Shaping a nanobody against a helical patch of a Tsi6 domain

A surface that mixes opposite charges with exposed hydrocarbon poses an awkward chemical problem: a binder must cover the greasy parts without stranding a charge or crowding a like one. The site here, on a Tsi6 domain-containing protein from Gammaproteobacteria, was such a surface, with arginines and acidic residues set among alanines, a leucine and a tyrosine. All structures were predicted, and every verdict on binding came from a computed assessment of the interface, with nothing measured.

The target sequence was: MDYRMLAECSDTAIKKIFQQINDEGSSEVLESIKQQMIFIRDNALEGKNPALALEAGRQFTYGILASREFASPKELELKEYIDKVSRVLDDD

The starting nanobody was: EVQLVESGGGLVQAGESLRLSCAASGSISDYLTVGWYRQPPGKQREGVAAITFLDLTKYAESVKGRFAISKANAKNTVYLQMNSLRPEDTAVYYCKVLYRGKEYWGQGTQVTVSS

Predicted structure:
Amino acid sequence: MDYRMLAECSDTAIKKIFQQINDEGSSEVLESIKQQMIFIRDNALEGKNPALALEAGRQFTYGILASREFASPKELELKEYIDKVSRVLDDD
Amino acid sequence: EVQLVESGGGLVQAGESLRLSCAASGSISDYLTVGWYRQPPGKQREGVAAITFLDLTKYAESVKGRFAISKANAKNTVYLQMNSLRPEDTAVYYCKVLYRGKEYWGQGTQVTVSS
């Protein structure tokens, strides 16, 4: 796992989420995705696999949330940044 | 391999300031996190401040508002500005980096704060 790249792309996603909130307002979905991106970034900055740092029985939900809830052009642009985090996180 | 050299320690009076430096042998822009730790006399080593390659900073509660961490990538150096020093800040201060999943430590520099 490329921890530097994971930290970079998750931090970028966080910044884009802040921009989305400023542009179109906040939601429970955006707050949940933001907190998950922060968790991923902070674990990556410590050289830890974020998927292994989750409590037992938990899994990330941000991908499902974005896929189901994002529809506007700005939201779909944000989804591209979130999808990059998934590609890096899932990369063996 | 990473080599770290701390400098800037010394003996000062309470209320004074010191600036510690940590010079790295490699490019500090490649490190995930660079941090300062300290070991007070007779106590375990404790975290003081850290800065990441994303410029995110973290401070121990006991030093918030008094200490500031910064870096100069062009000089491969990380700084700890220590203001309003107190006798309880007396310790050996160590620089640490996290690079490719490994921790690297400097030799330490003594800071002594007298009443």
């Amino acid at each position: 796992m490329d921890y530097r790249m994971l930290a970079e792309c998750s931090d970028t996603a966080i910044k884009k989420i802040f921009q989305q909130i400023n542009d179109e307002g906040s939601s429970e979905v955006l707050e949940s995705i933001k907190q998950q991106m922060i968790f991923i970034r902070d674990n990556a900055l410590e050289g830890k696999n974020p998927a292994l740092a989750l409590e037992a029985g938990r899994q990330f939900t941000y991908g499902i949330l974005a896929s189901r809830e994002f529809a506007s052009p700005k939201e779909l642009e944000l989804k591209e940044y979130i999808d990059k985090v998934s590609r890096v996180l899932d990369d063996d | 391999e990473v080599q770290l050299v701390e400098s800037g320690g010394g003996l000062v009076q309470a209320g004074e300031s010191l600036r510690l430096s940590c010079a790295a042998s490699g490019s500090i822009s490649d490190y995930l996190t660079v941090g300062w730790y300290r070991q007070p006399p007779g106590k375990q080593r404790e975290g003081v401040a850290a800065i990441t390659f994303l410029d995110l900073t973290k401070y121990a509660e006991s030093v918030k508002g008094r200490f500031a961490i910064s870096k100069a990538n062009a000089k491969n150096t990380v700084y700890l500005q220590m203001n309003s020093l107190r006798p309880e800040d007396t310790a050996v201060y160590y620089c640490k980096v996290l690079y490719r999943g490994k921790e690297y430590w400097g030799q330490g520099t003594q800071v002594t704060v007298s009443s």

Residues are numbered sequentially along each chain, without an antibody numbering scheme. In the starting model, the binder's CDR1 placed Leu32 against target Tyr3 and Arg4, while Ser29 made a backbone hydrogen bond to Arg4 and Thr33 bonded to the backbone of target Leu45. In CDR2, Phe53 lay across target Arg4, Ala7, Glu8 and Leu45, Thr52 touched Leu45, Leu54 met Asp11, Arg41 and Leu45, and Leu56 rested on Arg41. From CDR3, Leu98 leaned on target Glu46.

The first variant, p.Leu56Arg, was predicted to bind worse than the starting design. Leucine had offered a neutral surface to target Arg41, and arginine would bring a positive charge near another. Repulsion was a reasonable guess, but the variant could not be placed on the target with confidence.

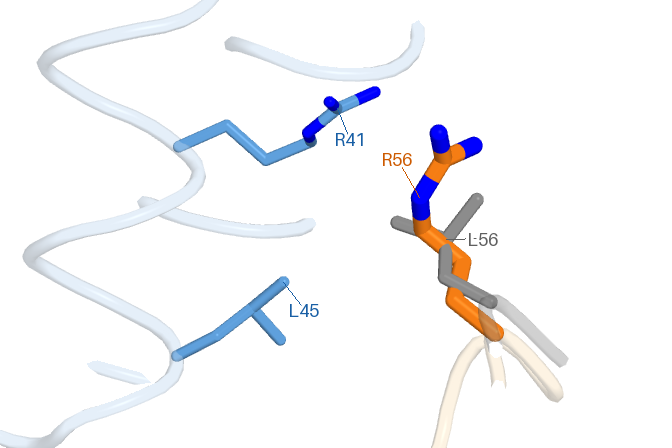
The p.Leu56Arg change beside target Arg41 and Leu45, with the old side chain gray, the new one orange and target residues blue. Each close-up shows one of several predicted models, with close polar atoms joined by dashes; the description keeps to bonds found in a majority of the models.

With p.Leu56Val, predicted affinity was also lower, and the pose was again uncertain. Valine is hydrophobic but shorter than leucine and may have fallen short of target Arg41, which suggested that reach mattered as well as neutrality.

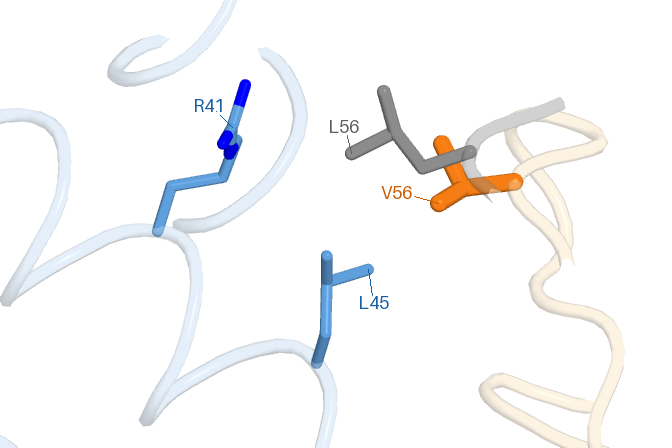
The p.Leu56Val change with target Arg41 and Leu45.

The pair p.Leu32Trp/p.Leu98Gln gave weaker predicted binding. It put a bulky indole where Leu32 had fitted against target Tyr3 and Arg4, and a polar amide where Leu98 had met Glu46. No reliable complex emerged, and either change could have been responsible.

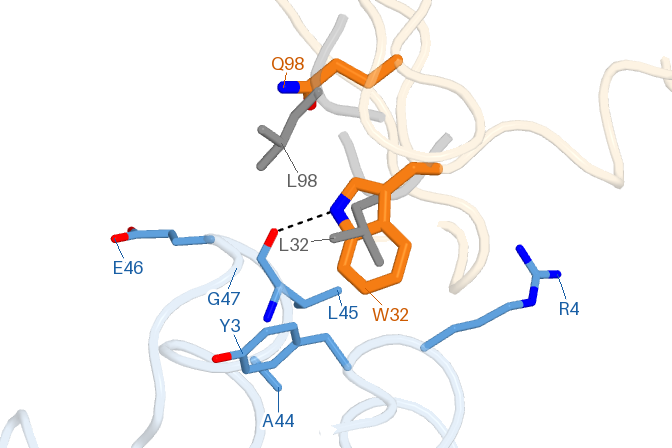
The p.Leu32Trp/p.Leu98Gln changes with target Tyr3, Arg4 and Ala44 through Gly47.

For p.Phe53Trp/p.Leu98Lys, predicted affinity fell. Lysine might have been expected to pair with target Glu46, while tryptophan needed more room than Phe53 had occupied between Arg4, Ala7, Glu8 and Leu45. The modelled placement was too doubtful to reveal either a salt bridge or a clash.

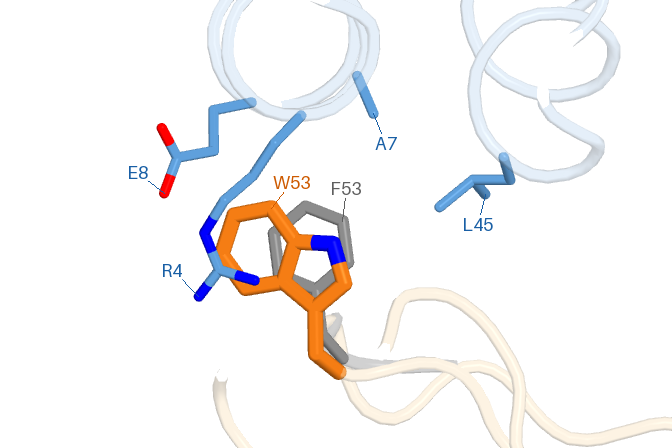
The p.Phe53Trp change, laid onto the earlier design's pose, with target Arg4, Ala7, Glu8 and Leu45.

The single change p.Phe53Asp was predicted to bind worse, with no convincing pose. Although aspartate could in principle attract target Arg4, it would also sit near Glu8 and leave Ala7 and Leu45 uncovered. The inference was that this spot needed the ring's nonpolar surface.

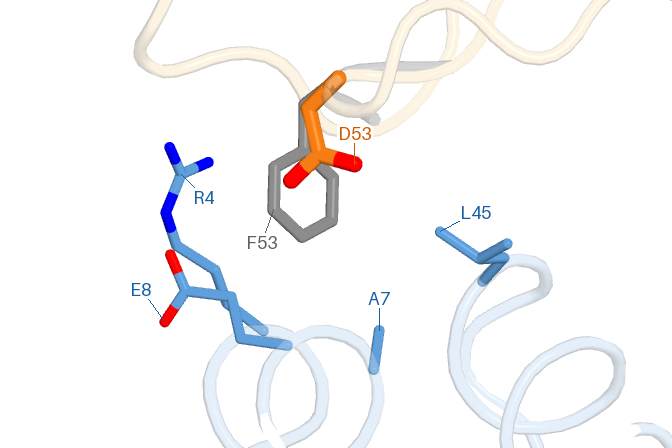
The p.Phe53Asp change, superposed on the earlier design's pose, with target Arg4, Ala7, Glu8 and Leu45.

Predicted binding was weaker for p.Leu54Ile/p.Leu56Arg too. Isoleucine moved the branch point of a side chain that had touched target Asp11, Arg41 and Leu45, and the binding geometry became uncertain. Since Arg56 had already fared poorly alone, little could be concluded about Ile54.

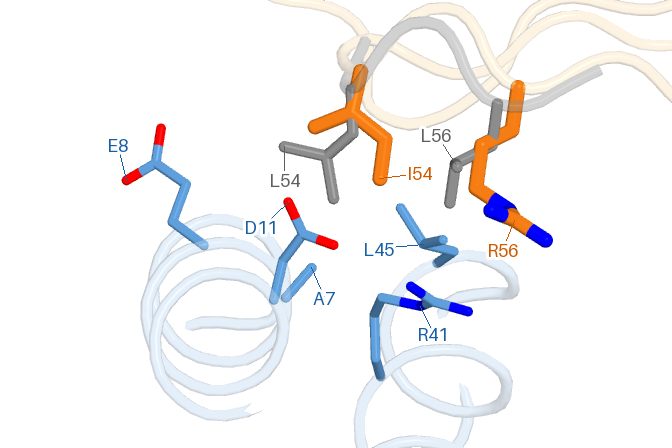
The p.Leu54Ile/p.Leu56Arg changes with target Ala7, Glu8, Asp11, Arg41 and Leu45.

The CDR3 pair p.Leu98Val/p.Arg100Gly raised predicted affinity and replaced the starting sequence as the best design so far. Valine kept the contact with target Glu46, and neither arginine nor glycine at 100 held a steady contact. Nearby, the binder's unchanged Lys96 gained a salt bridge to Glu46. A smaller neighbour or a more pliable loop may have let the lysine reach it, but the two changes could not be separated.

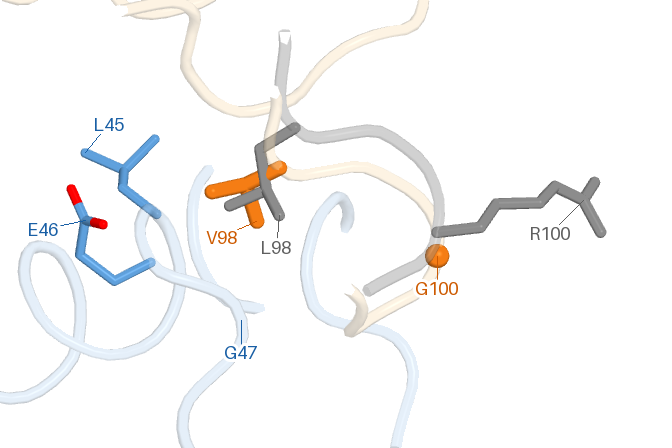
The p.Leu98Val/p.Arg100Gly changes with target Leu45, Glu46 and Gly47.

Added to that design, p.Glu103Ser strengthened predicted binding and was carried forward. This CDR3 position had no lasting contact with the target before or after, so the contacts did not explain the gain. Removing a negative charge from the loop that faced target Glu46 may have helped indirectly.

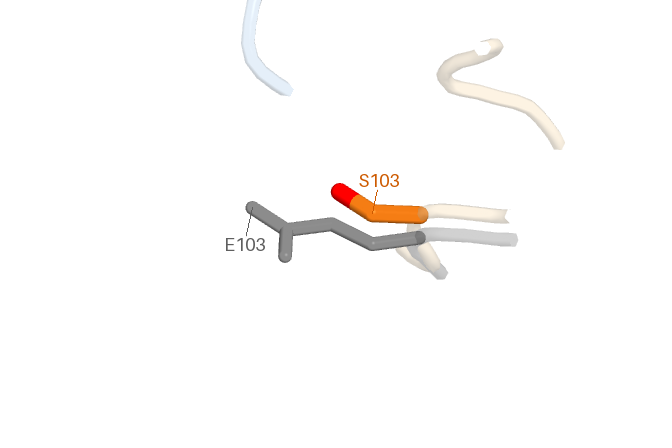
The p.Glu103Ser change, with no target residue close enough to be drawn.

The variant p.Tyr31Phe/p.Gly100Arg was predicted to bind worse than the best design so far. Both rings at CDR1 position 31 only grazed target Arg4, and the restored arginine found no steady partner. The result fitted a preference for glycine at 100, though the lost tyrosine hydroxyl could also have mattered.

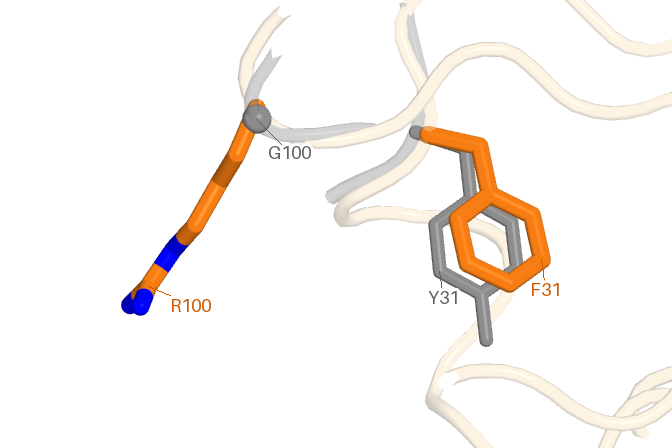
The p.Tyr31Phe/p.Gly100Arg changes, with no target residue near enough to appear.

Tried on this newer background, p.Leu56Arg gave much lower predicted affinity. This time the contacts could be read: Arg56 formed a salt bridge with target Asp11 but sat close to the like charge of Arg41, where leucine had simply packed. The binder's Leu54 also lost a contact it had acquired with target Ala7. The new ion pair apparently did not repay the repulsion and disturbed packing.

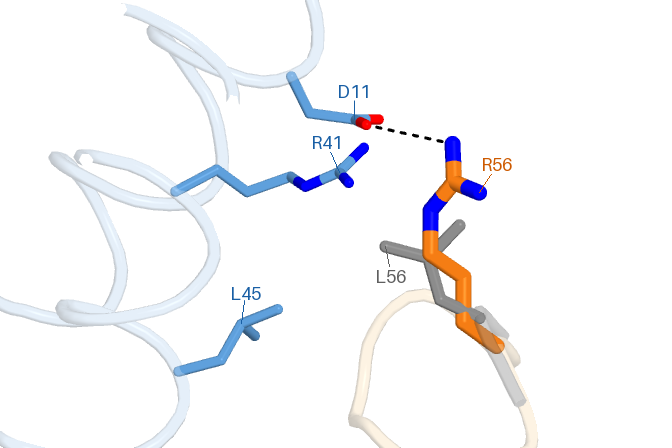
The p.Leu56Arg change with target Asp11, Arg41 and Leu45.

With p.Thr57Ile/p.Gly101Pro, predicted binding was stronger, and this became the best design so far. Position 57 in CDR2 made no steady contact either way. In CDR3, Gly101 had only brushed target Tyr3 and Gly47, whereas proline settled against Tyr3. Proline pairs well with aromatic rings and stiffens a loop, making it a plausible contributor, although Ile57 was never tested separately.

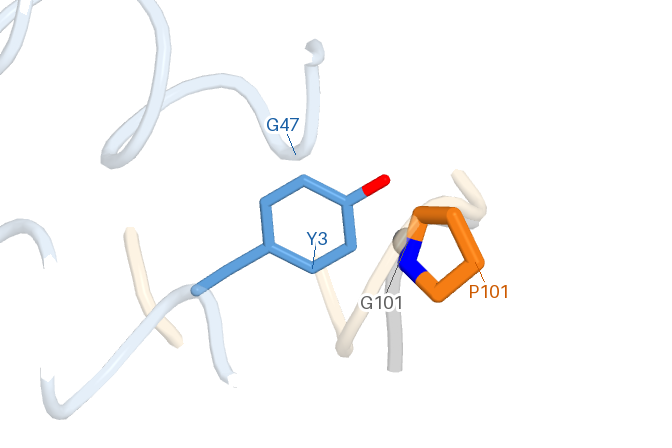
The p.Gly101Pro change with target Tyr3 and Gly47.

The combination p.Leu32Met/p.Leu54Tyr was predicted to bind far worse. By then Leu32 lay against target Tyr3, Arg4 and Leu45, and Leu54 against Ala7 and Asp11. A flexible methionine and a large phenol may have suited those spaces poorly, but no trustworthy pose remained to distinguish their effects.

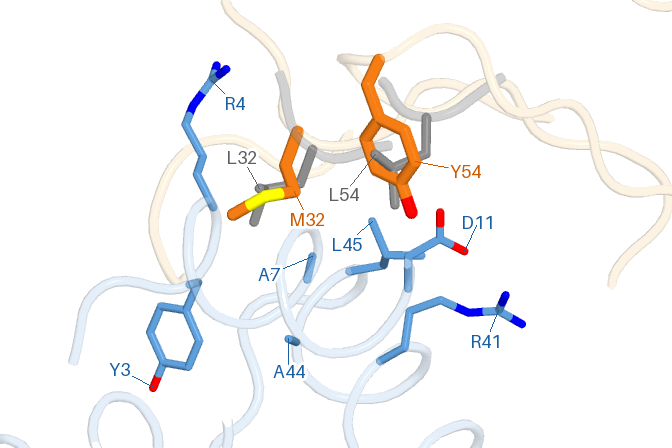
The p.Leu32Met/p.Leu54Tyr changes with target Tyr3, Arg4, Ala7, Asp11, Arg41, Ala44 and Leu45.

Predicted affinity dropped with p.Ser29Asn/p.Gly100Ser. Asparagine preserved the backbone hydrogen bond to target Arg4. Serine packed on target Tyr3, which Gly100 had only skimmed, but Pro101 lost its own contact with that ring. This may have been a poor exchange, though a cost from Asn29 could not be excluded.

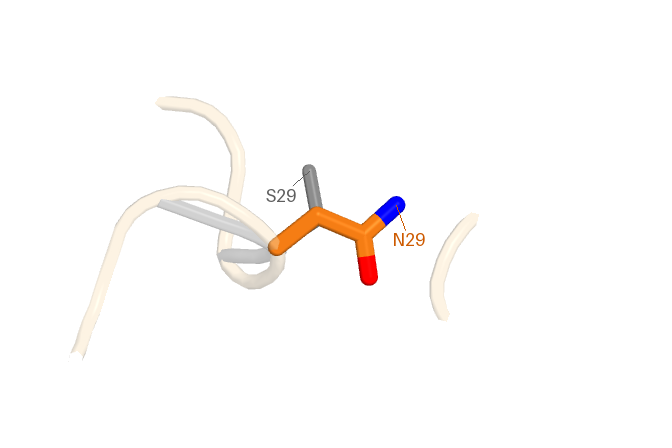
The p.Ser29Asn change, with no target residue within drawing range.

The change p.Thr33Met weakened predicted binding. Threonine had hydrogen bonded to the backbone of target Leu45, while methionine, lacking a hydroxyl, made only glancing contact with Leu45 and Glu46. The binder's Leu54 regained contact with Leu45, but the Lys96 salt bridge to Glu46 disappeared. The lost polar interactions seemed to outweigh the added packing.

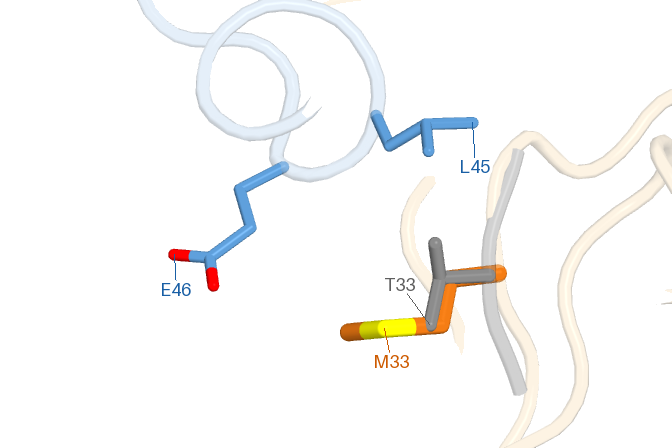
The p.Thr33Met change with target Leu45 and Glu46.

For p.Pro101Leu, predicted affinity was far lower. Leucine still packed on target Tyr3, so the contacts alone did not account for the loss. Proline's backbone restraint, or the particular fit of its ring, probably mattered more than hydrophobicity.

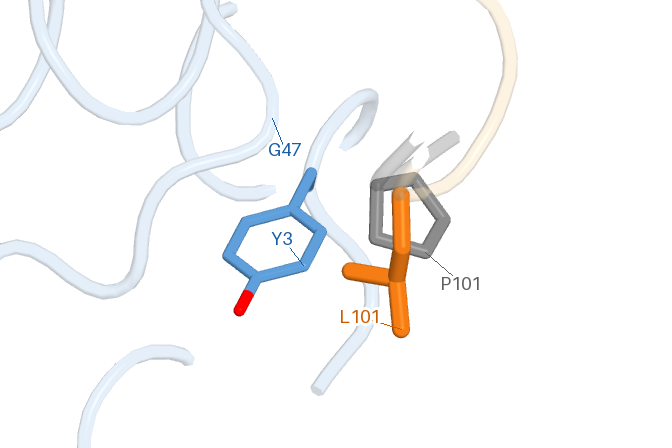
The p.Pro101Leu change with target Tyr3 and Gly47.

The variant p.Gly100Asn was predicted to bind much worse. Asparagine packed on target Tyr3 and the binder's Tyr31 gained a backbone hydrogen bond to Arg4, yet Lys96 lost its salt bridge to Glu46. Arginine, serine and asparagine at 100 had now all appeared in poorer variants, suggesting that glycine allowed a loop shape that side chains disturbed.

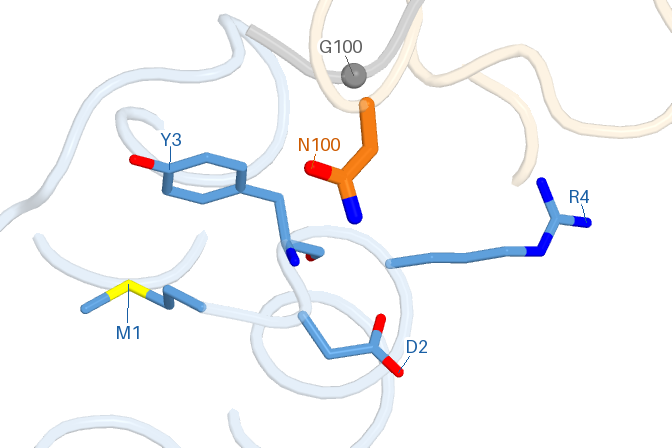
The p.Gly100Asn change with target Met1, Asp2, Tyr3 and Arg4.

The best design overall carried p.Thr57Ile/p.Leu98Val/p.Arg100Gly/p.Gly101Pro/p.Glu103Ser. It had a confidently modelled interface and was predicted to bind far better than the start.

Its sequence was: EVQLVESGGGLVQAGESLRLSCAASGSISDYLTVGWYRQPPGKQREGVAAITFLDLIKYAESVKGRFAISKANAKNTVYLQMNSLRPEDTAVYYCKVVYGPKSYWGQGTQVTVSS

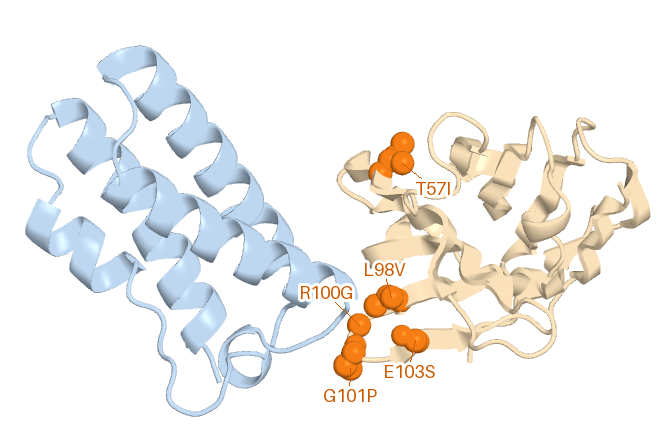
The final complex, with the target pale blue, the binder pale orange and side chains that differ from the start as orange spheres.

The predictions favored a binder that covered this charged site with well-fitted nonpolar side chains: Phe53 across target Arg4, Ala7, Glu8 and Leu45, Leu56 against Arg41, and Leu32 and Leu54 alongside, although those two were only changed in combinations. They favored a few precise polar links, notably the Thr33 hydroxyl to the Leu45 backbone and Lys96 to Glu46, with the backbone bond from position 29 to Arg4 retained. In CDR3 they preferred compact residues, with Val98 by Glu46, glycine at 100, proline at 101 against Tyr3 and serine in place of glutamate at 103. They argued against a positive or shortened side chain beside Arg41, an acid in place of Phe53, added bulk in the packed core, and new contacts gained at the expense of the Glu46 salt bridge.